# Holding a Greasy Groove with Charged Edges: A Binder for a Perlucin-like Protein

The target is perlucin-like isoform X1 from the oyster *Saccostrea echinata*, or possibly one domain of it. The site poses a mixed chemical problem. Nonpolar side chains such as F19, F34, L35, I42 and I110 want to be covered, yet the charged E31, E112, R113 and E115 sit close by. The target also offers a strand, N108 to R113, whose backbone can pair with a strand from a partner. A binder must therefore fill greasy space, respect charge and keep its own strand in line, all at once.

Nobody has measured binding here: the structures and the outcomes alike come from a model that predicts structure.

The target sequence: MFSHTAASWAESESICNAFHSKLAEPMTNAESTFLNSHSQNIAAGQYWIGISDIIEEDRWIYSSNLQPIQVNSFDASQPNNHVISNCVALWQPFHGLWADEPCEKHYNFICERQEPDGDVIE

The starting design, a 65-residue minibinder: RIYLFPYTVENEPPKPPSVEKVSSSEFVVSVGRVPVTLLDFEGNEKAVERIAKEVLETVKRLLAQ

Structure prediction before any mutation:
Amino acid sequence: MFSHTAASWAESESICNAFHSKLAEPMTNAESTFLNSHSQNIAAGQYWIGISDIIEEDRWIYSSNLQPIQVNSFDASQPNNHVISNCVALWQPFHGLWADEPCEKHYNFICERQEPDGDVIE
Amino acid sequence: RIYLFPYTVENEPPKPPSVEKVSSSEFVVSVGRVPVTLLDFEGNEKAVERIAKEVLETVKRLLAQ
């Protein structure tokens, strides 16, 4: 089972959910930069995040709250969304900036979860 | 906020389930050939350590299925 990490966007969401997490949803430039640099430094490649326009074409939203993105880290050449690229990946050739990609492609992914509620220290 | 970065290591022997502290803000949960790096955006070592242990237990439970 744990021989490869590459998964479709939907599979990635399900895997994150099994770890009480969601696909990463960067909401500030600092968060987006953190994800870009660390992902490529850990293992260079493409990484799914929790942003898509599956529900409504050209309306990029976060999966968890269905709200419009609050940060736009698309490379200048992206999105190139002609109905076939509805999911967002951190893209290695763009040094982790976003590209829109077909959701069925198999890429790495990043999960996100909250620290323990209010009491992080025991 | 804690981020989980699973990745594949091709040319290494598979590892038994374990947790390793890499730094004050980075832990790695190793299972087979898919290590999971955990990073806390705010640098909260105790929080990331706690979540790393939870991830390890979740992996053990999934492998037992």

The starting design is the first template. At each step, swaps are made on the current template, and a variant replaces it only if it is predicted to be better. Try to answer each question before reading on.

## The first strand, the helix and strand 4

The first step makes four swaps together: R1M, Y3F, P6A and I51V. On the template, R1 forms salt bridges with the target's E31 and E112, and its backbone bonds to E115. Y3 packs on A24, F34, L35, I110 and E112, P6 on F109, and I51, on the helix, on R113 and P116. Would this set likely compromise the hold of the binder on the target?

Unlikely; the hold is predicted to tighten, and all four swaps carry forward. M1 loses the salt bridges but packs on E112 and R113. F3 and V51 keep their predecessors' contacts. A6 gains a backbone-to-backbone hydrogen bond with F109, probably because alanine, unlike proline, leaves the backbone free to pair. No single swap can claim the gain.

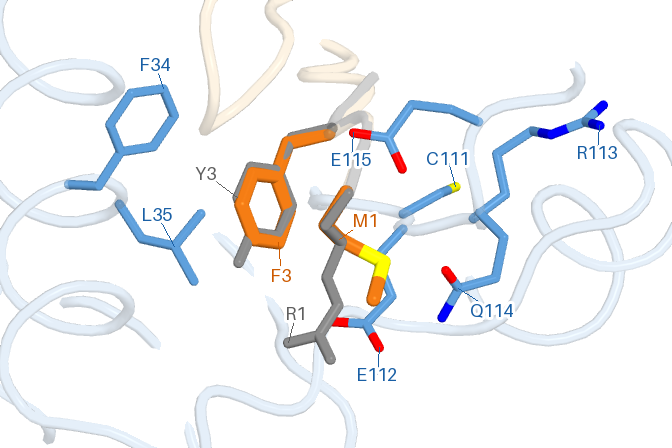
R1M and Y3F, with old side chains in gray, new ones in orange and the target's F34, L35, C111, E112, R113, Q114 and E115 in blue. Dashes in these pictures mark polar contacts in a single prediction; the discussion ignores those that don't recur across predictions.

Consider A47P, on the helix, where A47 packs on the target's E115. Does it raise, lower, or preserve binding to the target?

The model expects it to preserve binding, so the template keeps A47. P47 still packs on E115, and T8 picks up a contact with H4. Proline often disturbs helices, but no cost shows here, perhaps because both side chains are small and nonpolar.

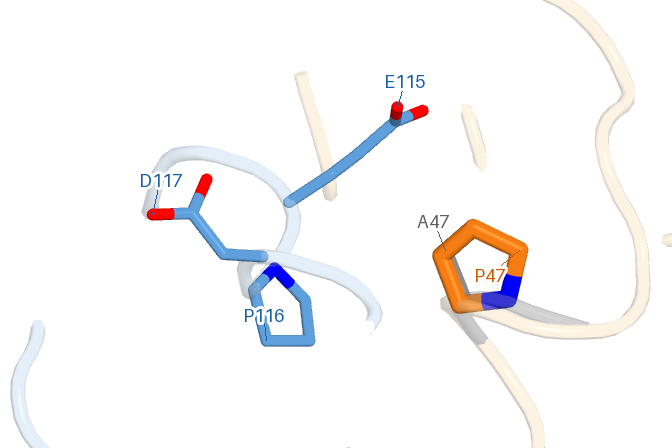
A47P, with the target's E115, P116 and D117.

In strand 4, L39 packs on the target's F34 and H38. The next swap is L39F. Tag the variant with one of: better, worse, tie.

A predicted tie, and L39 stays. F39 holds F34 but loses H38. Elsewhere F5 reaches F34 and E26 hydrogen-bonds to H38, while V34 lets go of H4. These small gains and losses may simply offset one another.

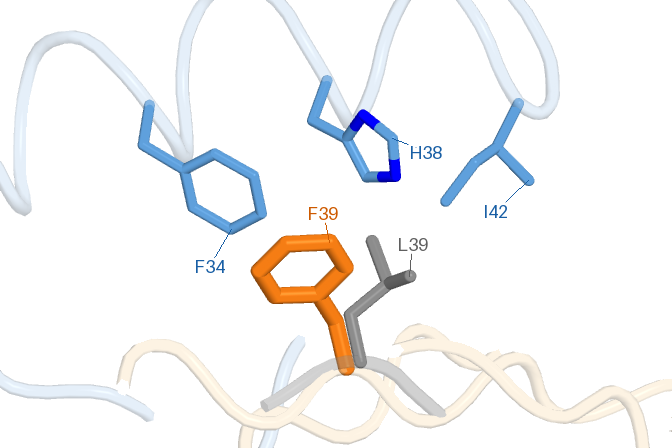
L39F, with the target's F34, H38 and I42.

## Positions 3 and 4, and the helix at position 50

L4 sits in the first strand, packing on the target's F19 and C111 and pairing with C111 backbone to backbone. Is complex formation with the target favoured or disfavoured by L4I?

Neither; formation is predicted to be unaffected, and the template is unchanged. I4 repeats every contact of L4, as might be expected from a nonpolar side chain of the same size. The one loss is V34's contact with T5.

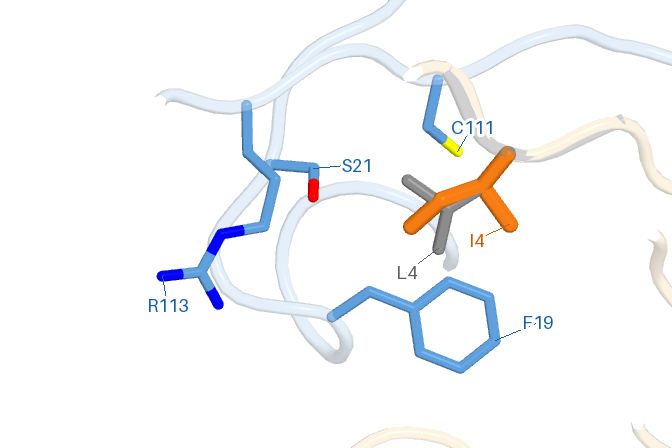
L4I, with the target's F19, S21, C111 and R113.

F3, its neighbour, packs on the target's A24, F34, L35, I110 and E112. Would F3L help or hurt the interaction with the target?

Neither, really, according to the prediction, and F3 remains. L3 gives up only A24. Around it, M1 trades R113 for E31, F5 loses L35, and N44 gains both packing and a hydrogen bond with E115. Leucine is smaller than phenylalanine but still nonpolar, which probably suffices here.

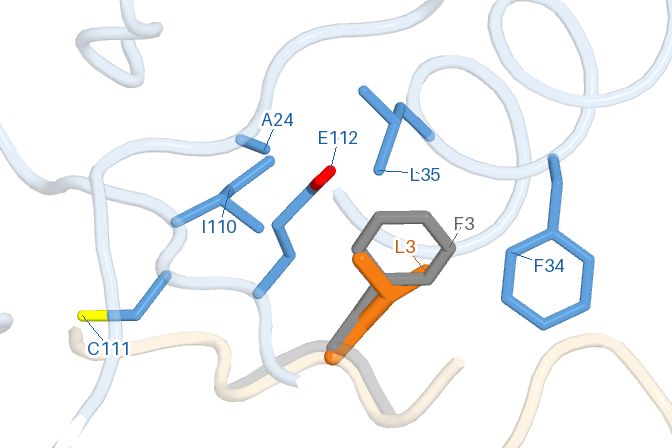
F3L, with the target's A24, F34, L35, I110, C111 and E112.

On the helix, R50 packs on the target's P116 alone. Would R50F likely compromise the hold of the binder on the target?

Unlikely; the modelled hold tightens, and F50 joins the template. The new ring keeps P116 and adds V120 and I121, while A47 also comes to rest on P116. A likely reason is that a large nonpolar side chain suits these nonpolar neighbours better than a charged one.

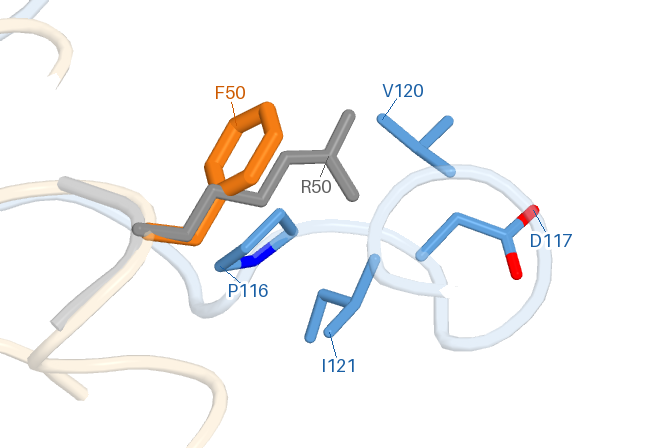
R50F, with the target's P116, D117, V120 and I121.

Back at position 3, F3 still covers A24, F34, L35, I110 and E112 of the target. Consider F3M. Does it raise, lower, or preserve binding to the target?

It is predicted to preserve binding, so F3 stays in the template. M3 keeps F34, L35 and E112 but drops A24 and I110, and the binder's M1 loses E112. Methionine, like leucine, is nonpolar, and that seems to matter more than the ring.

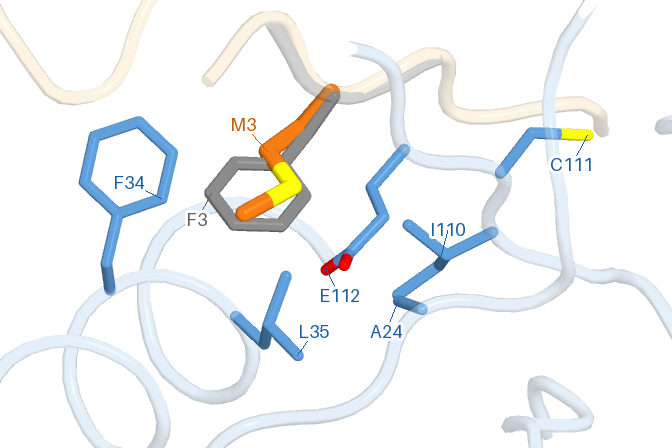
F3M, with the target's A24, F34, L35, I110, C111 and E112.

## Strand 4, its loop and the helix

P35 lies in strand 4 and has no steady contact with the target. Tag the P35K variant with one of: better, worse, tie.

Better, by the model's estimate, and K35 is carried forward. The lysine makes no steady contact with the target either. Elsewhere T8 gains H4 and T58 gains A18, while Y7 loses Y47. These shifts are small, and the contacts do not really explain the improvement.

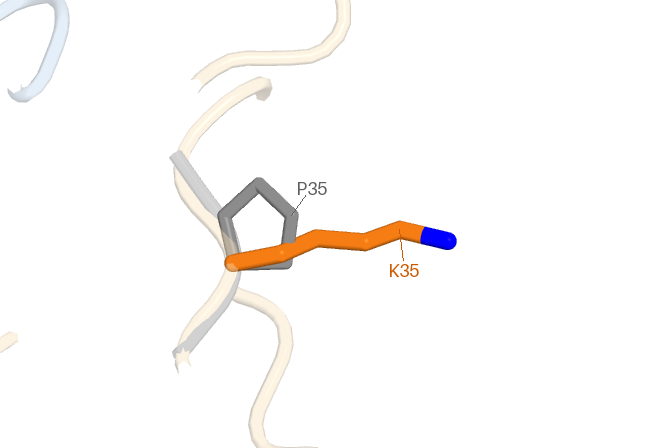
P35K, with no target residue close enough to be drawn.

Two residues along, T37 packs on the target's I42. Is complex formation with the target favoured or disfavoured by T37L?

Neither; the prediction shows no real change, and T37 is retained. L37 also packs on I42, but F5 loses Y47 and L62 loses F2. The extra nonpolar bulk apparently finds no new partner.

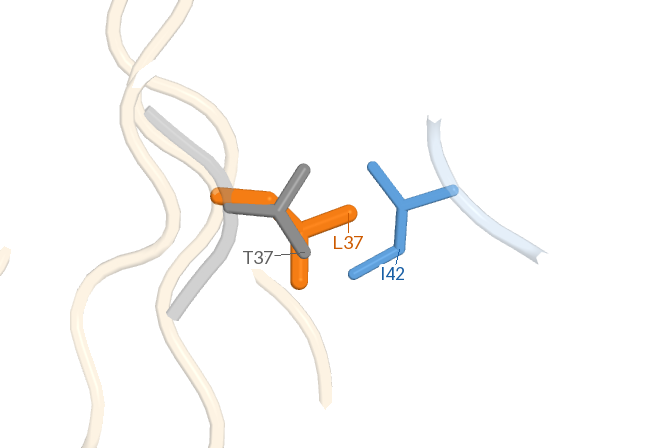
T37L, with the target's I42.

N44, in the loop before the helix, packs on the target's E115 and hydrogen-bonds to it. Would N44R help or hurt the interaction with the target?

Neither, really: a computed tie leaves N44 in place. R44 still packs on E115 and makes a salt bridge with it. One polar attachment to the same residue replaces another, which may be why nothing is gained.

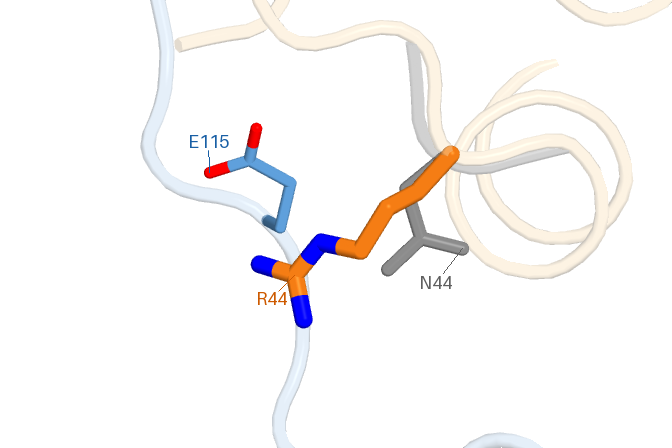
N44R, with the target's E115.

V55, on the helix, packs on the target's F19. Would V55Y likely compromise the hold of the binder on the target?

Unlikely; the hold is expected to stay the same, and so does the template. Y55 still packs on F19, but L4 loses its own contact with F19 and T58 loses A18. The larger ring may win nothing overall because its neighbours give ground.

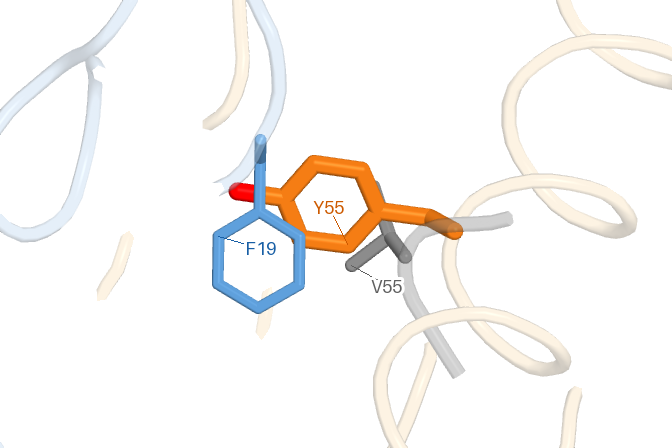
V55Y, with the target's F19.

## The first strand and its register

L4 holds the target's F19 and C111, and its backbone pairs with C111. Consider L4F. Does it raise, lower, or preserve binding to the target?

It lowers predicted binding, and by a large margin, so L4 stays. The binder settles in a different pose. F4 now packs on A24, E31, F34, L35, I110 and E112, mostly the ground F3 used to cover, and F3 pairs with R113 in place of I2. The ring is probably too big for leucine's spot, so the strand slips along the target. A longer contact list at one position does not guarantee a better complex.

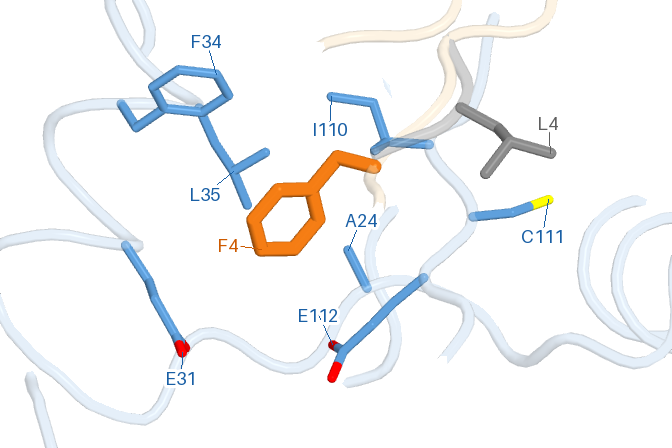
L4F, with the old binder laid onto the new pose and the target's A24, E31, F34, L35, I110, C111 and E112.

I2 pairs backbone to backbone with the target's R113 and packs on E115. The swap is I2Y. Tag the variant with one of: better, worse, tie.

Worse, and far worse in the model's view; I2 is kept. Y2 hydrogen-bonds to E112 and packs on E112 and Q114, but the pose shifts. M1 now pairs with E115 and F3 with R113, while F3 loses A24. Tyrosine's size and polar end probably fit poorly where isoleucine sat.

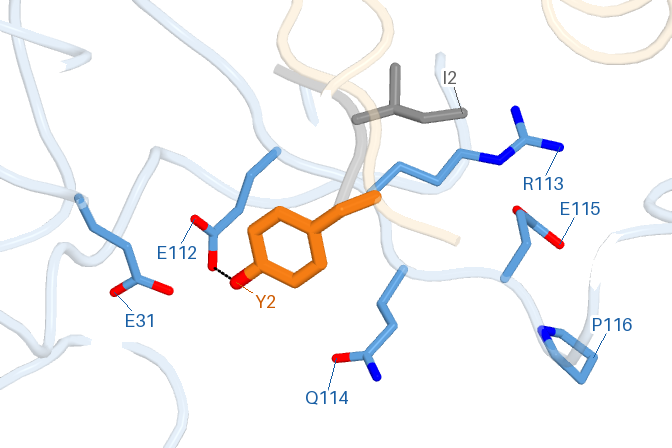
I2Y, with the target's E31, E112, R113, Q114, E115 and P116.

Four swaps come together next: I2L, Y7N, F50Y and L63Y. I2 holds R113 and E115 of the target as before. Y7 packs on I42, A43 and N108, and its backbone bonds to T5. F50 packs on P116, V120 and I121, and L63 on F2 and S3. Is complex formation with the target favoured or disfavoured by this set?

Disfavoured, the model predicts, and none of the four is adopted. L2 keeps the R113 pairing but packs on R113 instead of E115. N7 loses T5 and I42, Y50 loses V120, and Y63 moves to H4 and T5. The smaller, polar asparagine is one plausible weak point, but the swaps cannot be separated.

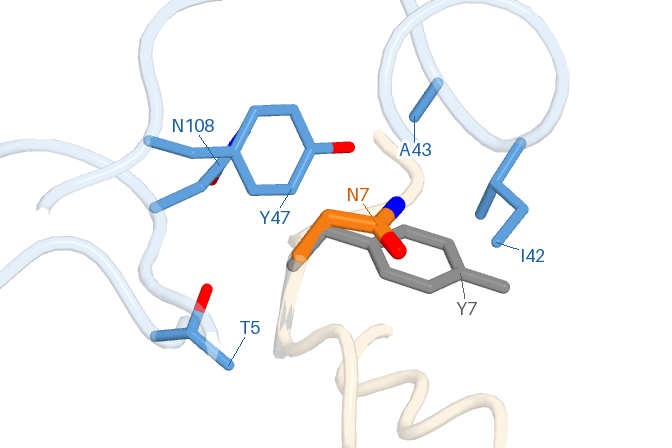
Y7N, with the target's T5, I42, A43, Y47 and N108.

At the binder's first residue, M1 packs on the target's E112 and R113. Would M1R help or hurt the interaction with the target?

Neither, really; the two are predicted to tie, and M1 remains. R1 forms salt bridges with E31 and E112 but no longer packs on R113. Opposite charges attract, yet the gain seems only to balance what methionine offered. This also suggests that R1M contributed little to the first step.

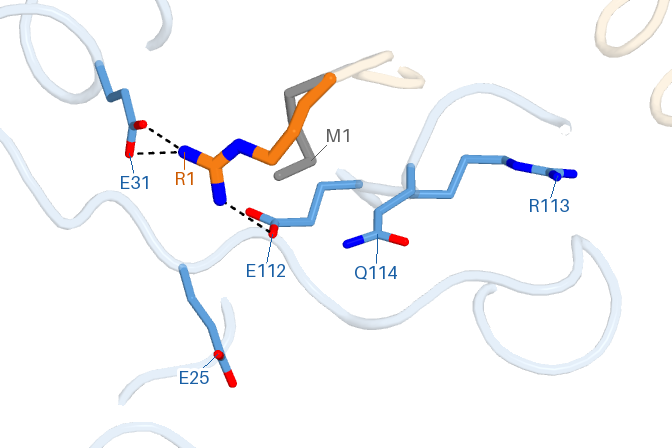
M1R, with the target's E25, E31, E112, R113 and Q114.

## From strand 4 to the chain's end, and back to the first strand

Another group combines V34T, F41H, V55I and Q65M. V34 packs on the target's H4 and T5, F41 on A30, E31 and F34, and V55 on F19. Q65 only brushes the target's M1. Would this set likely compromise the hold of the binder on the target?

Yes, the modelled hold weakens, and the template is left as it was. T34 keeps only T5, H41 keeps only F34, I55 still packs on F19, and M65 has no steady contact. Histidine's greater polarity may suit F41's place less well, though the fault cannot be pinned on one swap.

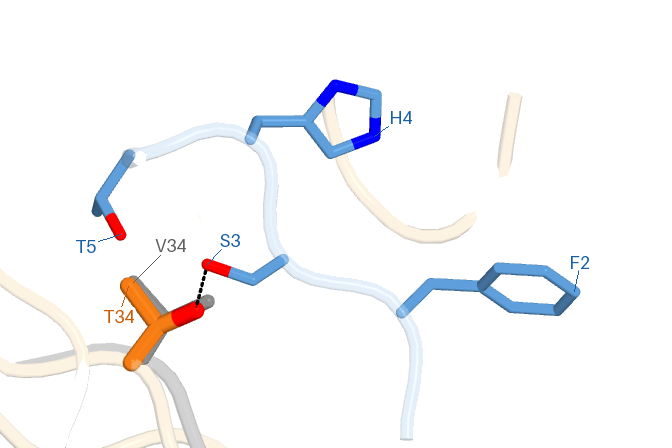
V34T, with the target's F2, S3, H4 and T5.

The next set is F3D, L4M, E10V and V36K. F3 covers the target's A24, F34, L35, I110 and E112, and L4 holds F19 and C111. E10 and V36 lie at the margins, just grazing H4 and F19. Consider all four together. Do they raise, lower, or preserve binding to the target?

They lower it greatly, by prediction, and all are dropped. The model cannot settle on a trustworthy placement for the binder, so there are no new contacts to interpret. One likely contributor is D3, which brings a negative charge to a largely nonpolar patch beside the negative E112.

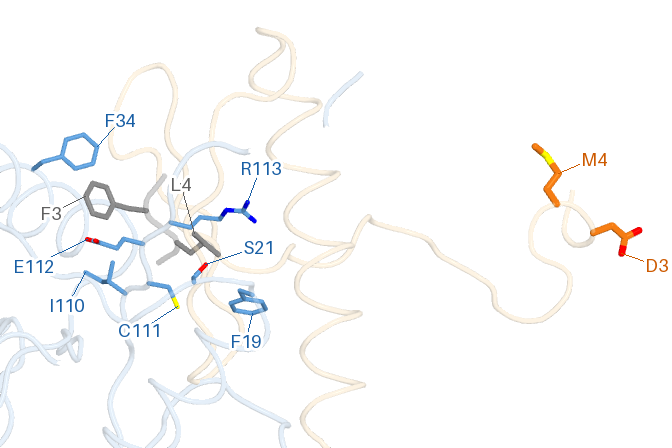
L4M and F3D, with the variant laid onto the earlier design's pose and the target's F19, S21, F34, I110, C111, E112 and R113.

I2 returns alone, still paired with the target's R113 and packed on E115. Tag the I2S variant with one of: better, worse, tie.

Worse, again by a wide predicted margin, and I2 stays. S2 keeps its pairing with R113 but loses E115, and the pose shifts. F3 also bonds to R113 while letting go of A24 and F34, and L4 moves onto F34 and L35. Serine is probably too small and polar to anchor the strand here.

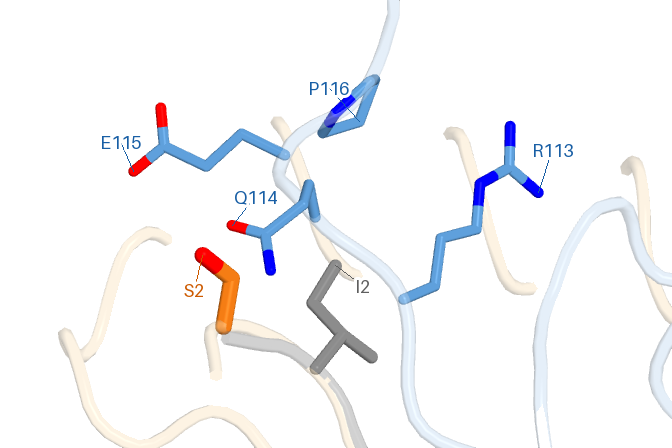
I2S, with the target's R113, Q114, E115 and P116.

Finally for this strand, F3Q, L4F and A6E are joined by L62F on the helix. F3 and L4 hold their usual target residues. A6 packs on T5 and F109 and pairs with F109, and L62 packs on F2. Is complex formation with the target favoured or disfavoured by the set?

Disfavoured, strongly so in the prediction, and the template stands. Q3 takes over L4's partners, F19 and C111, and hydrogen-bonds to S21. F4 lands on H38, S39, I42, Y47 and I110, much of F5's ground. E6 touches only A43, and F62 moves to I15. Polar glutamine probably gives up the greasy patch easily, but L4F alone already costs a great deal.

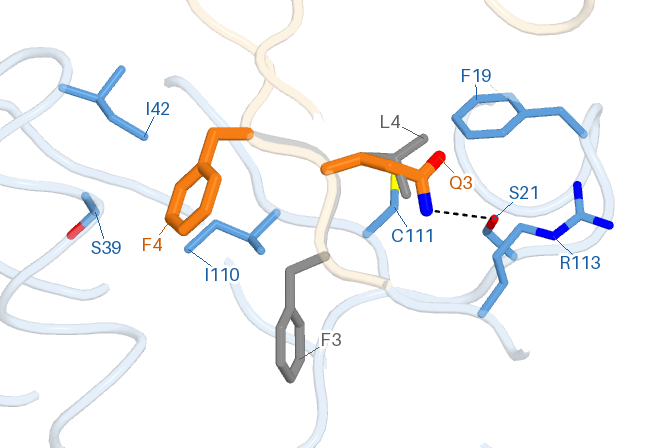
F3Q and L4F, with the target's F19, S21, S39, I42, I110, C111 and R113.

## What this target wants from a binder

The best design overall is the template as it now stands, carrying R1M, Y3F, P6A, I51V, R50F and P35K. It is predicted to be far better than the starting design, with a confidently modelled interface.

The final design: MIFLFAYTVENEPPKPPSVEKVSSSEFVVSVGRVKVTLLDFEGNEKAVEFVAKEVLETVKRLLAQ

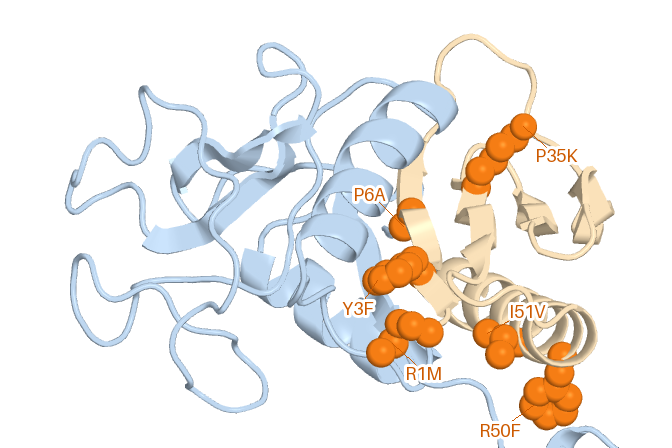
The whole final complex, with the target in pale blue, the binder in pale orange and the side chains that differ from the start as orange spheres.

The first strand carries the interface. At position 2 the predictions favor isoleucine: tyrosine and serine each cost a lot alone, while leucine was tried only in company. Position 3 wants a nonpolar side chain; phenylalanine, leucine and methionine serve about equally, and the sets with aspartate or glutamine there fare badly. Position 4 takes leucine or isoleucine but not phenylalanine, which appears to push the strand out of register. Alanine at position 6 allows backbone pairing with F109, though its own share of the gain is untested.

On the helix, position 50 favors a large nonpolar side chain against P116, V120 and I121. Position 55 needs only to cover F19, and valine does so as well as tyrosine. Other places are forgiving: positions 37, 39, 44 and 47 each tolerate the one swap tried alone, and position 1 accepts methionine or arginine. Lysine at position 35 helps for reasons the contacts leave open.

In short, the predictions favor filling the greasy patch with nonpolar side chains that fit, and keeping the first strand paired in its original register. They advise against polar or oversized residues at position 2 and an aromatic ring at position 4, and they give reason to be wary of polar or charged residues at position 3.